The target was the acyl carrier protein from Thermotogales.

Target sequence: MERAELFRQVSKILAEKLNIPIEDIDESSNIIDDLGADSLDVVDLVMILEDEYGIRIEDDELENISTVEDVINIIESKLKVQGD

Starting minibinder sequence: SPELEAVERAYSDLLPAYARLQREMRAILRNNPELSEEERAEIRRNKQRARADFKRGVDALTAIREALQ

Here is the predicted structure of the unmutated complex.
């Protein structure tokens, strides 16, 4: 799956969950500080993504999520390991 | 300070606990196809209630942390 497609899908989920315009979301956006999420929203996002991609995001990976880029990097990493 | 460290530890414990609970309730919905629609709806309501309770905990810890600064 291409990174640009991952970004679009993650951005759509964030925009819907946080009720913000999708055009306000960049890879560099801090999910809490820039987009107005709380820490539970990050967990909720992670669980949605686990369902969408059939992956498991571990607690230590979850604790390290700050930006949209962090989320995309984790998904890409998990999908590559599945192919191995 | 010991008080601030206790608040930070409570934060670091709270999120994994929330994630584990939400994942367990999700697994019940997935692994038990014989549940009635009413039972499924009750579990979904409990997931929402648990989120609200954890939100109050997060907000309380945030307020205590700010008071200690």
């Amino acid at each position: 799956m291409e990174r640009a497609e991952l970004f679009r899908q993650v951005s759509k989920i964030l925009a819907e969950k946080l009720n913000i315009p999708i055009e306000d979301i960049d890879e560099s956006s801090n999910i809490i500080d820039d987009l107005g999420a709380d820490s539970l929203d990050v967990v909720d996002l992670v669980m949605i993504l686990e369902d969408e991609y059939g992956i498991r995001i571990e607690d230590d990976e979850l604790e390290n999520i700050s930006t949209v880029e962090d989320v995309i990097n984790i998904i890409e990493s998990k999908l590559k390991v599945q192919g191995d | 300070s010991p008080e601030l460290e206790a608040v930070e530890r409570a934060y670091s414990d709270l999120l994994p606990a929330y994630a584990r609970l939400q994942r367990e309730m999700r697994a019940i919905l997935r692994n038990n196809p014989e549940l009635s629609e009413e039972e499924r709806a009750e579990i979904r309501r409990n997931k929402q209630r648990a989120r609200a309770d954890f939100k109050r905990g997060v907000d309380a810890l945030t307020a205590i942390r700010e008071a200690l600064q």

Every structure and binding outcome described here came from computation, not from experiment.

## Mutant 1: Leu15Val and Arg23His

Predicted engagement of the target by the Leu15Val, Arg23His mutant waned, and the starting design remained the template. On binder helix 1, Arg23 had formed salt bridges with target Glu50 and Asp59, hydrogen-bonded to the Ile57 backbone, and lain against Met47 and Arg56. Histidine managed only Met47 packing and a hydrogen bond to Glu50. Val15 merely grazed target Ser39, where leucine had packed, so either shorter side chain could have been responsible.

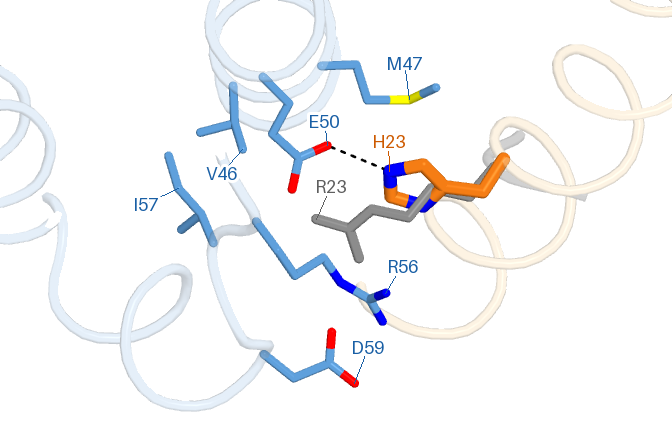
Arg23His near target Met47, Glu50 and Asp59, with the old side chain gray, the new one orange and target residues blue. These views use one predicted model apiece and draw its polar contacts as dashes; the text counts only contacts that most of the models share.

## Mutant 2: Gln22Tyr

The Gln22Tyr mutant showed far poorer predicted binding and was set aside. Gln22, on helix 1, had rested against target Met47. The mutant could not be placed reliably on the target, so its contacts offered no explanation.

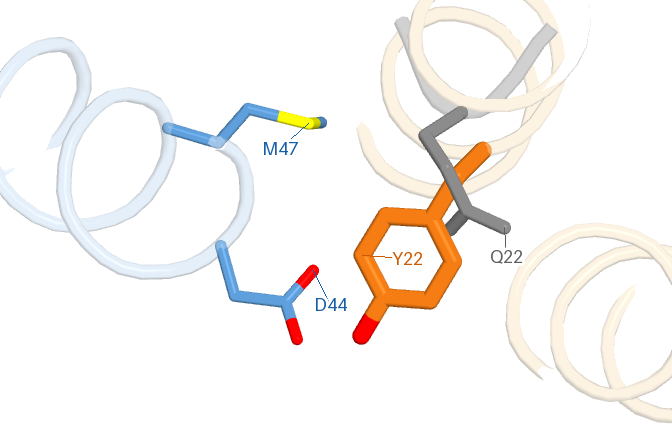
Gln22Tyr laid onto the template's pose, beside target Asp44 and Met47.

## Mutant 3: Arg23Trp

The computed consequence of Arg23Trp was weakened binding, so arginine stayed. Tryptophan leaned on target Arg56 alone, giving up the salt bridges, the backbone hydrogen bond and the Met47 contact. Those interactions apparently outweighed any cost of holding a positive charge near Arg56.

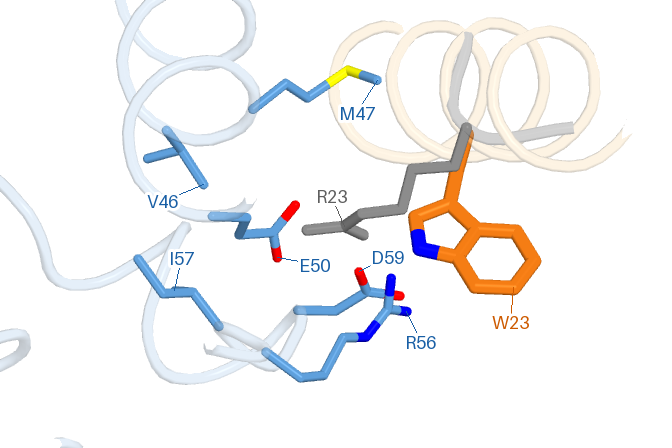
Arg23Trp among target Met47, Glu50, Arg56, Ile57 and Asp59.

## Mutant 4: Arg23Ser and Arg26His

Once Arg23Ser and Arg26His were made, the modelled interaction was severely undermined, and neither was kept. Serine reduced Arg23's network to a faint touch on target Met47. One helical turn along, Arg26 had paired with target Glu50 and Asp51, packed against Met47 and bonded to its backbone; histidine offered just a hydrogen bond to Asp51. Withdrawing both positive charges from this acidic patch probably drove the large loss.

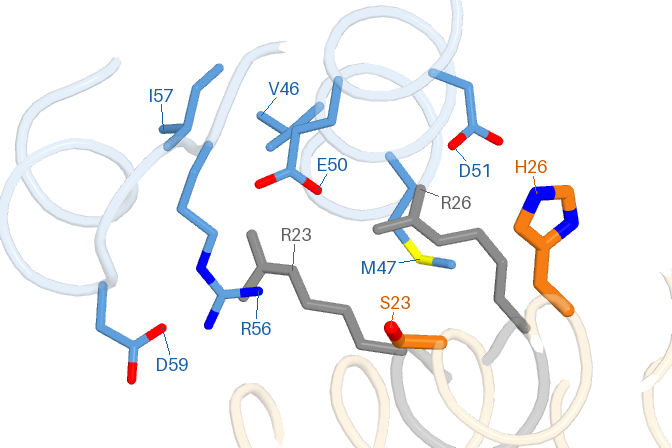
Arg23Ser and Arg26His facing target Met47, Glu50, Asp51 and Asp59.

## Mutant 5: Gln22Leu and Lys55Tyr

Gln22Leu with Lys55Tyr seemed to diminish predicted affinity sharply, and the template stood. Gln22 had contacted target Met47, while Lys55, on helix 2, had made a salt bridge with target Asp38 that neutral tyrosine could not supply. No dependable bound structure emerged, and the loss could not be assigned to either mutation.

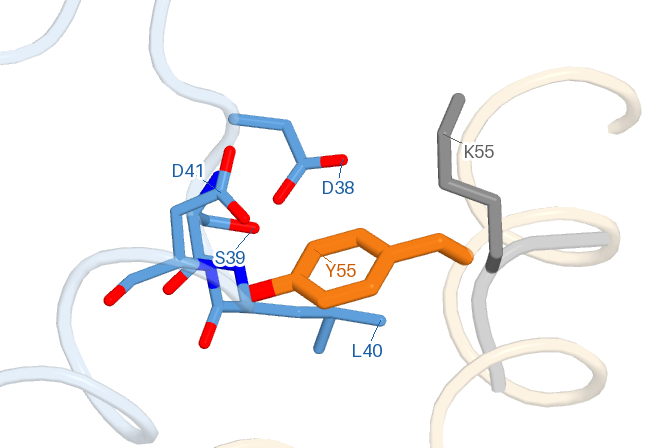
Lys55Tyr laid onto the template's pose, near target Asp38, Ser39, Leu40 and Asp41.

## Mutant 6: Lys47Arg

Modelled engagement by the Lys47Arg mutant persisted essentially unchanged, and the template kept its lysine. Both side chains at this helix 2 position only brushed target Met47, consistent with a peripheral site that tolerated a swap preserving the charge.

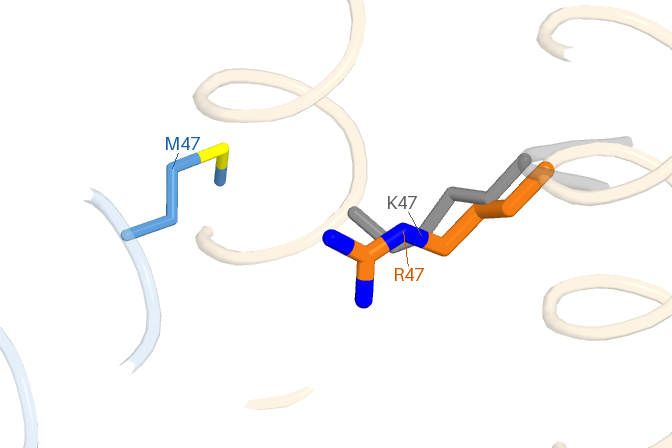
Binder mutation Lys47Arg next to target Met47.

## Mutant 7: Phe54Leu

The Phe54Leu mutant showed poorer computed binding and was dropped. Both residues packed against target Leu40 from helix 2, so no lost partner explained the result. The broader aromatic ring may have covered that hydrophobic side chain more fully.

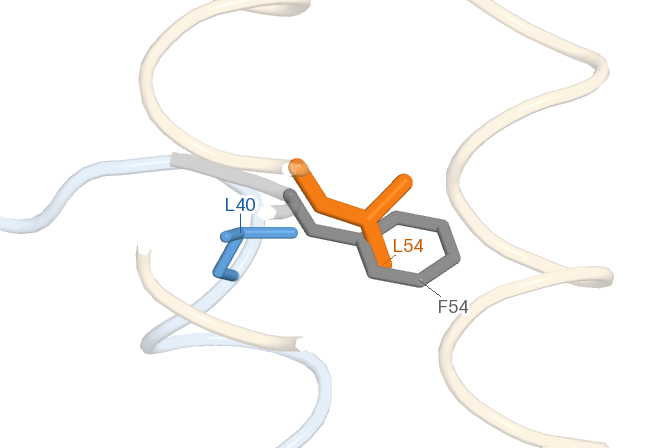
Phe54Leu beside target Leu40.

## Mutant 8: Pro16Asn and Arg51Gly

Together, Pro16Asn and Arg51Gly resulted in weaker predicted binding, and neither was adopted. On helix 1, where proline had scarcely reached target Asp59, Asn16 and nearby Ser12 gained hydrogen bonds to target Glu63. On helix 2, however, glycine erased Arg51's salt bridges with target Asp38, Asp41 and Asp44 and most of its Leu40 contact. That loss, perhaps compounded by glycine's poor helix propensity, likely exceeded the gain.

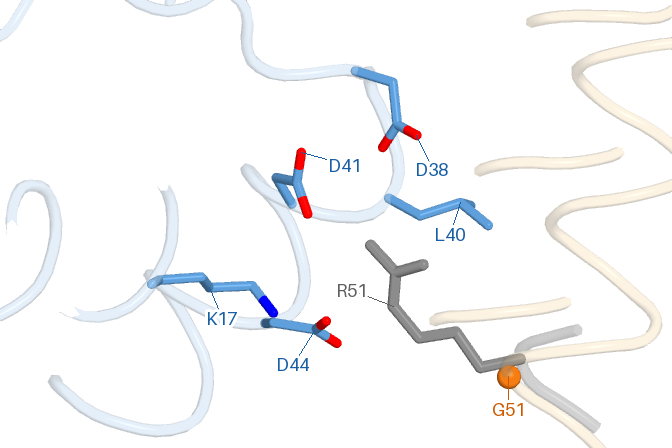
Arg51Gly opposite target Asp38, Leu40, Asp41 and Asp44.

## Mutant 9: Lys47Leu and Lys55Glu

With Lys47Leu and Lys55Glu in place, the computed interaction was undermined, so both lysines stayed. Leu47 made no lasting contact, and Glu55 turned a salt bridge with target Asp38 into a meeting of negative charges. Binder Gln22 gained a hydrogen bond to target Asp44, but Arg26 lost its links to target Glu50 and the Met47 backbone. Repulsion was a plausible cause, though Lys55Glu was not tested alone.

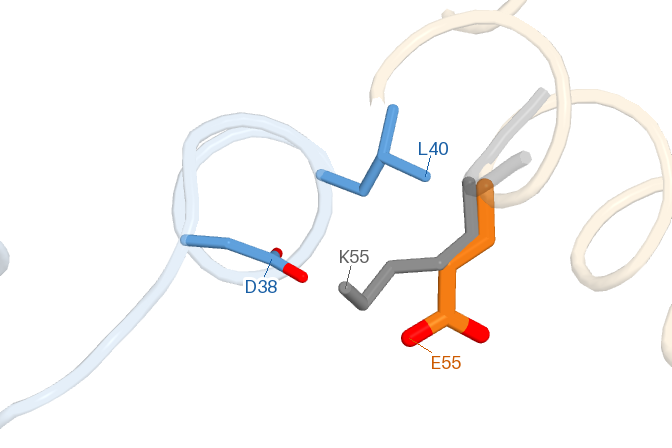
Lys55Glu near target Asp38 and Leu40.

## Mutant 10: Pro16Leu

Pro16Leu seemed to enhance predicted affinity, and this mutant became the template. Where proline had hardly met target Asp59, leucine packed against both Asp59 and Glu63, and binder Ser12 gained a hydrogen bond to Glu63. Even acidic side chains have nonpolar carbons for a leucine to rest on, and removing proline may also have made helix 1 more regular.

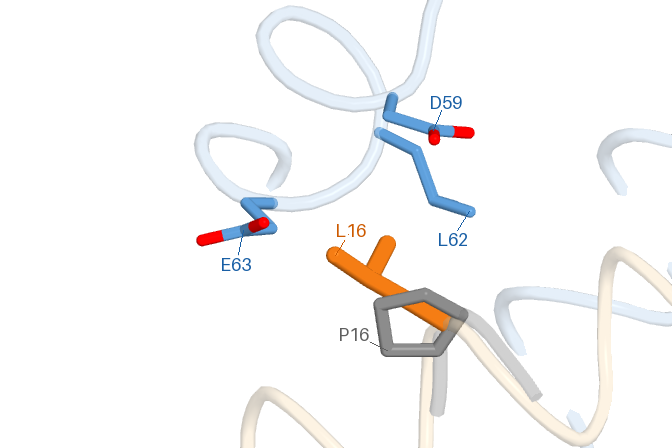
Pro16Leu alongside target Asp59, Leu62 and Glu63.

## Mutant 11: Arg30Lys and Val58Leu

Predicted engagement by the Arg30Lys, Val58Leu mutant intensified, and both mutations joined the template. Lys30, on helix 1, preserved the salt bridge with target Asp51, while Leu58, on helix 2, packed against target Leu40 as valine had. Binder Tyr11 gained packing and a hydrogen bond with target Ser39, although Lys55 stopped packing against target Asp38. The longer leucine may have subtly reseated this end of the interface, but the mutations' contributions were not separated.

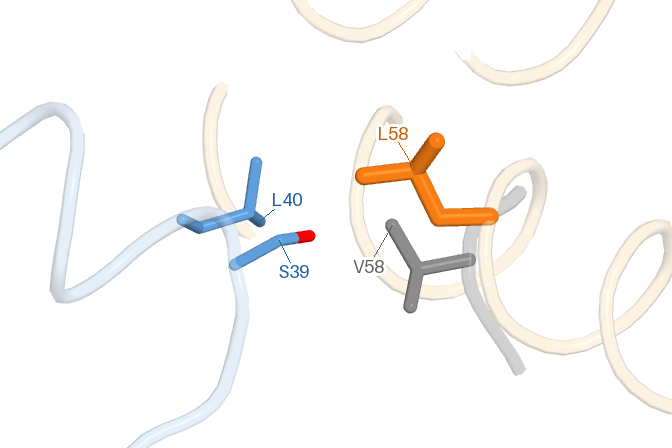
Val58Leu beside target Ser39 and Leu40.

## Mutant 12: Arg51Asn and Phe54Ile

The Arg51Asn, Phe54Ile mutant showed much poorer modelled binding than the new template and was discarded. Neither replacement held a stable contact, so Arg51's bridges to the target's aspartate cluster vanished along with both residues' packing against Leu40. Binder Lys30 also lost its bridge to target Asp51. Removing charge pairing and hydrophobic cover together probably accounted for the size of the drop.

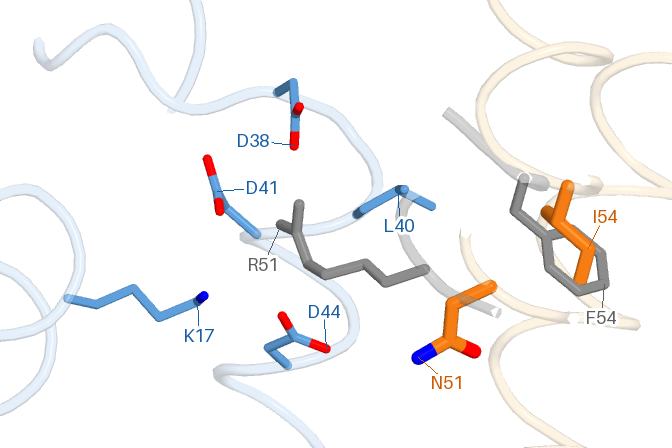
Arg51Asn and Phe54Ile facing target Asp38, Leu40, Asp41 and Asp44.

## Mutant 13: Leu15His and Leu16His

The predicted consequence of Leu15His with Leu16His was weakened binding, and both leucines were retained. His15 hydrogen-bonded to target Ser39 but gave up packing against Val43; His16 kept leucine's partners and added a hydrogen bond to target Glu63. Binder Tyr11 and Phe54 lost their holds on target Ser39 and Leu40, respectively. The new polar bonds apparently did not repay those losses.

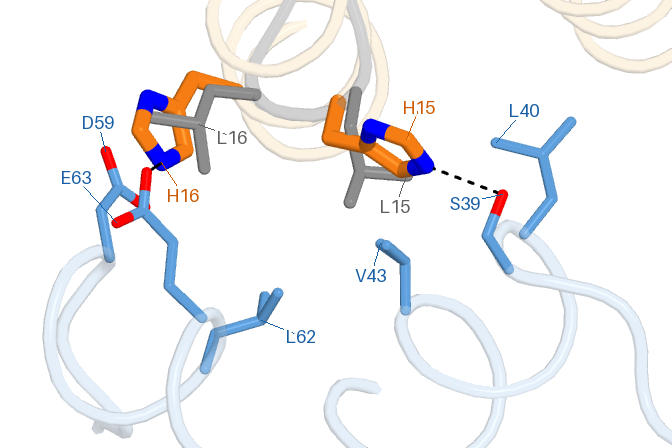
Leu15His and Leu16His near target Ser39, Val43, Asp59 and Glu63.

## Mutant 14: Arg51Met

Once Arg51Met was made, the modelled interaction was undermined, leaving the template as it was. Methionine only skimmed target Leu40 and Asp44, and binder Tyr11 no longer packed against target Ser39. Since methionine is long and flexible but neutral, this single mutation suggested that the aspartate cluster needed arginine's charge, even with target Lys17 nearby.

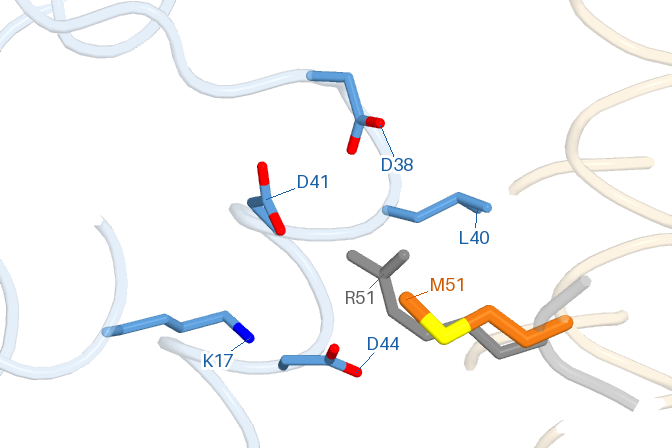
Arg51Met among target Lys17, Asp38, Leu40, Asp41 and Asp44.

## Mutant 15: Arg51Val

Arg51Val appeared to diminish computed affinity and was not carried forward. Short, nonpolar valine lost the salt bridges and made only glancing contact with target Leu40, against which binder Lys55 also ceased to pack. A new hydrogen bond from binder Gln22 to target Asp44 evidently did not compensate.

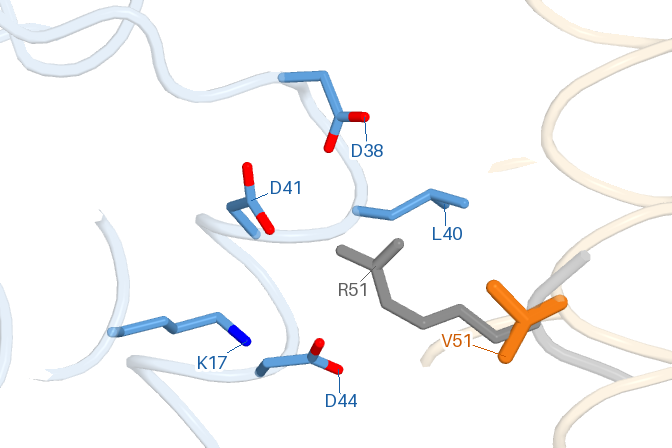
Arg51Val opposite target Asp38, Leu40, Asp41 and Asp44.

## Mutant 16: Gln22Tyr and Arg26Leu

Predicted engagement by the Gln22Tyr, Arg26Leu mutant intensified, and both mutations entered the template. Tyr22 kept glutamine's contact with target Met47 and extended onto Asp44. Leu26 packed against target Met47 and Asp51, surrendering arginine's salt bridges and backbone hydrogen bond. Better nonpolar cover around Met47 may have paid for that trade.

Gln22Tyr alone had fared far worse in the starting design. Leucine, a turn away, perhaps made room for the ring, but the template had also changed in between, and Arg26Leu was never tried alone.

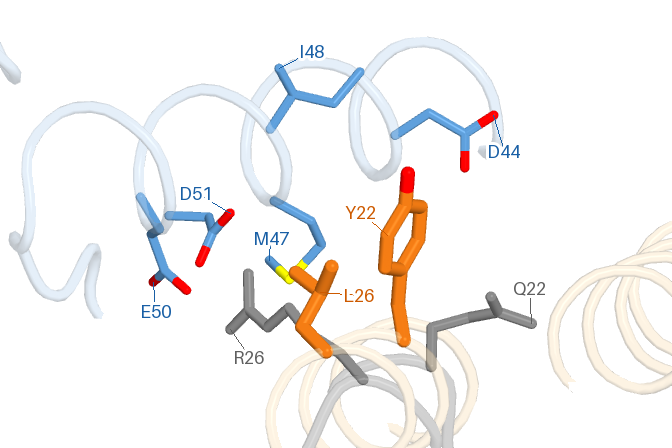
Gln22Tyr and Arg26Leu around target Asp44, Met47, Ile48, Glu50 and Asp51.

## The best design and what the target wanted

Mutant 16 was the best overall, with far better predicted binding than the start. It carried Pro16Leu, Gln22Tyr, Arg26Leu, Arg30Lys and Val58Leu, and its interface was modelled with confidence.

Final sequence: SPELEAVERAYSDLLLAYARLYREMLAILKNNPELSEEERAEIRRNKQRARADFKRGLDALTAIREALQ

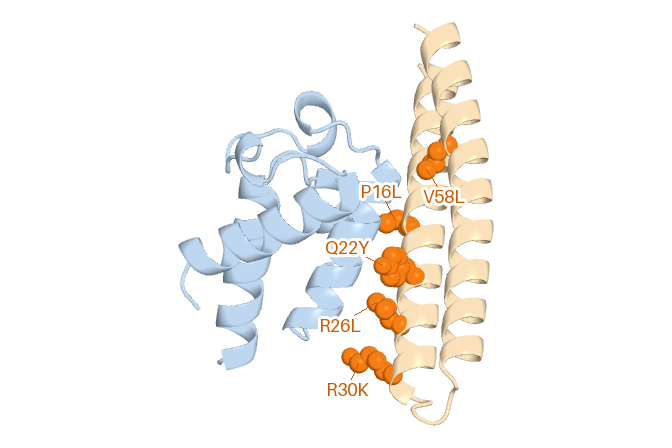
The whole final complex, with the target pale blue, the binder pale orange and side chains that differ from the start as orange spheres.

The predictions favored long, positive side chains facing the target's acidic patches. Binder Arg51 bridged target Asp38, Asp41 and Asp44, with Lys55 also reaching Asp38. Binder Arg23 held target Glu50 and the Ile57 backbone, though its Asp59 bridge was absent from the final model, and Lys30 paired with target Asp51.

Around those charges, the predictions favored leucines and aromatic rings. Binder Tyr18, Phe54 and Leu58 covered target Leu40; Leu15 and Tyr18 met target Val43; Tyr22 and Leu26, as a pair, covered target Met47; and Leu16 lay along target Asp59 and Glu63. Hydrogen bonds from binder Tyr11, Ser12 and Tyr18 to target Ser39, Glu63 and Asp44, respectively, completed the interface, although those binder residues were never mutated.

The predictions disfavored every mutant that replaced Arg23, Arg51, Phe54, Lys55 or Leu15, the last two tested only alongside other mutations. They also argued against placing an acid opposite target Asp38, trading packing for histidine hydrogen bonds, and introducing Tyr22 without the changes that accompanied it.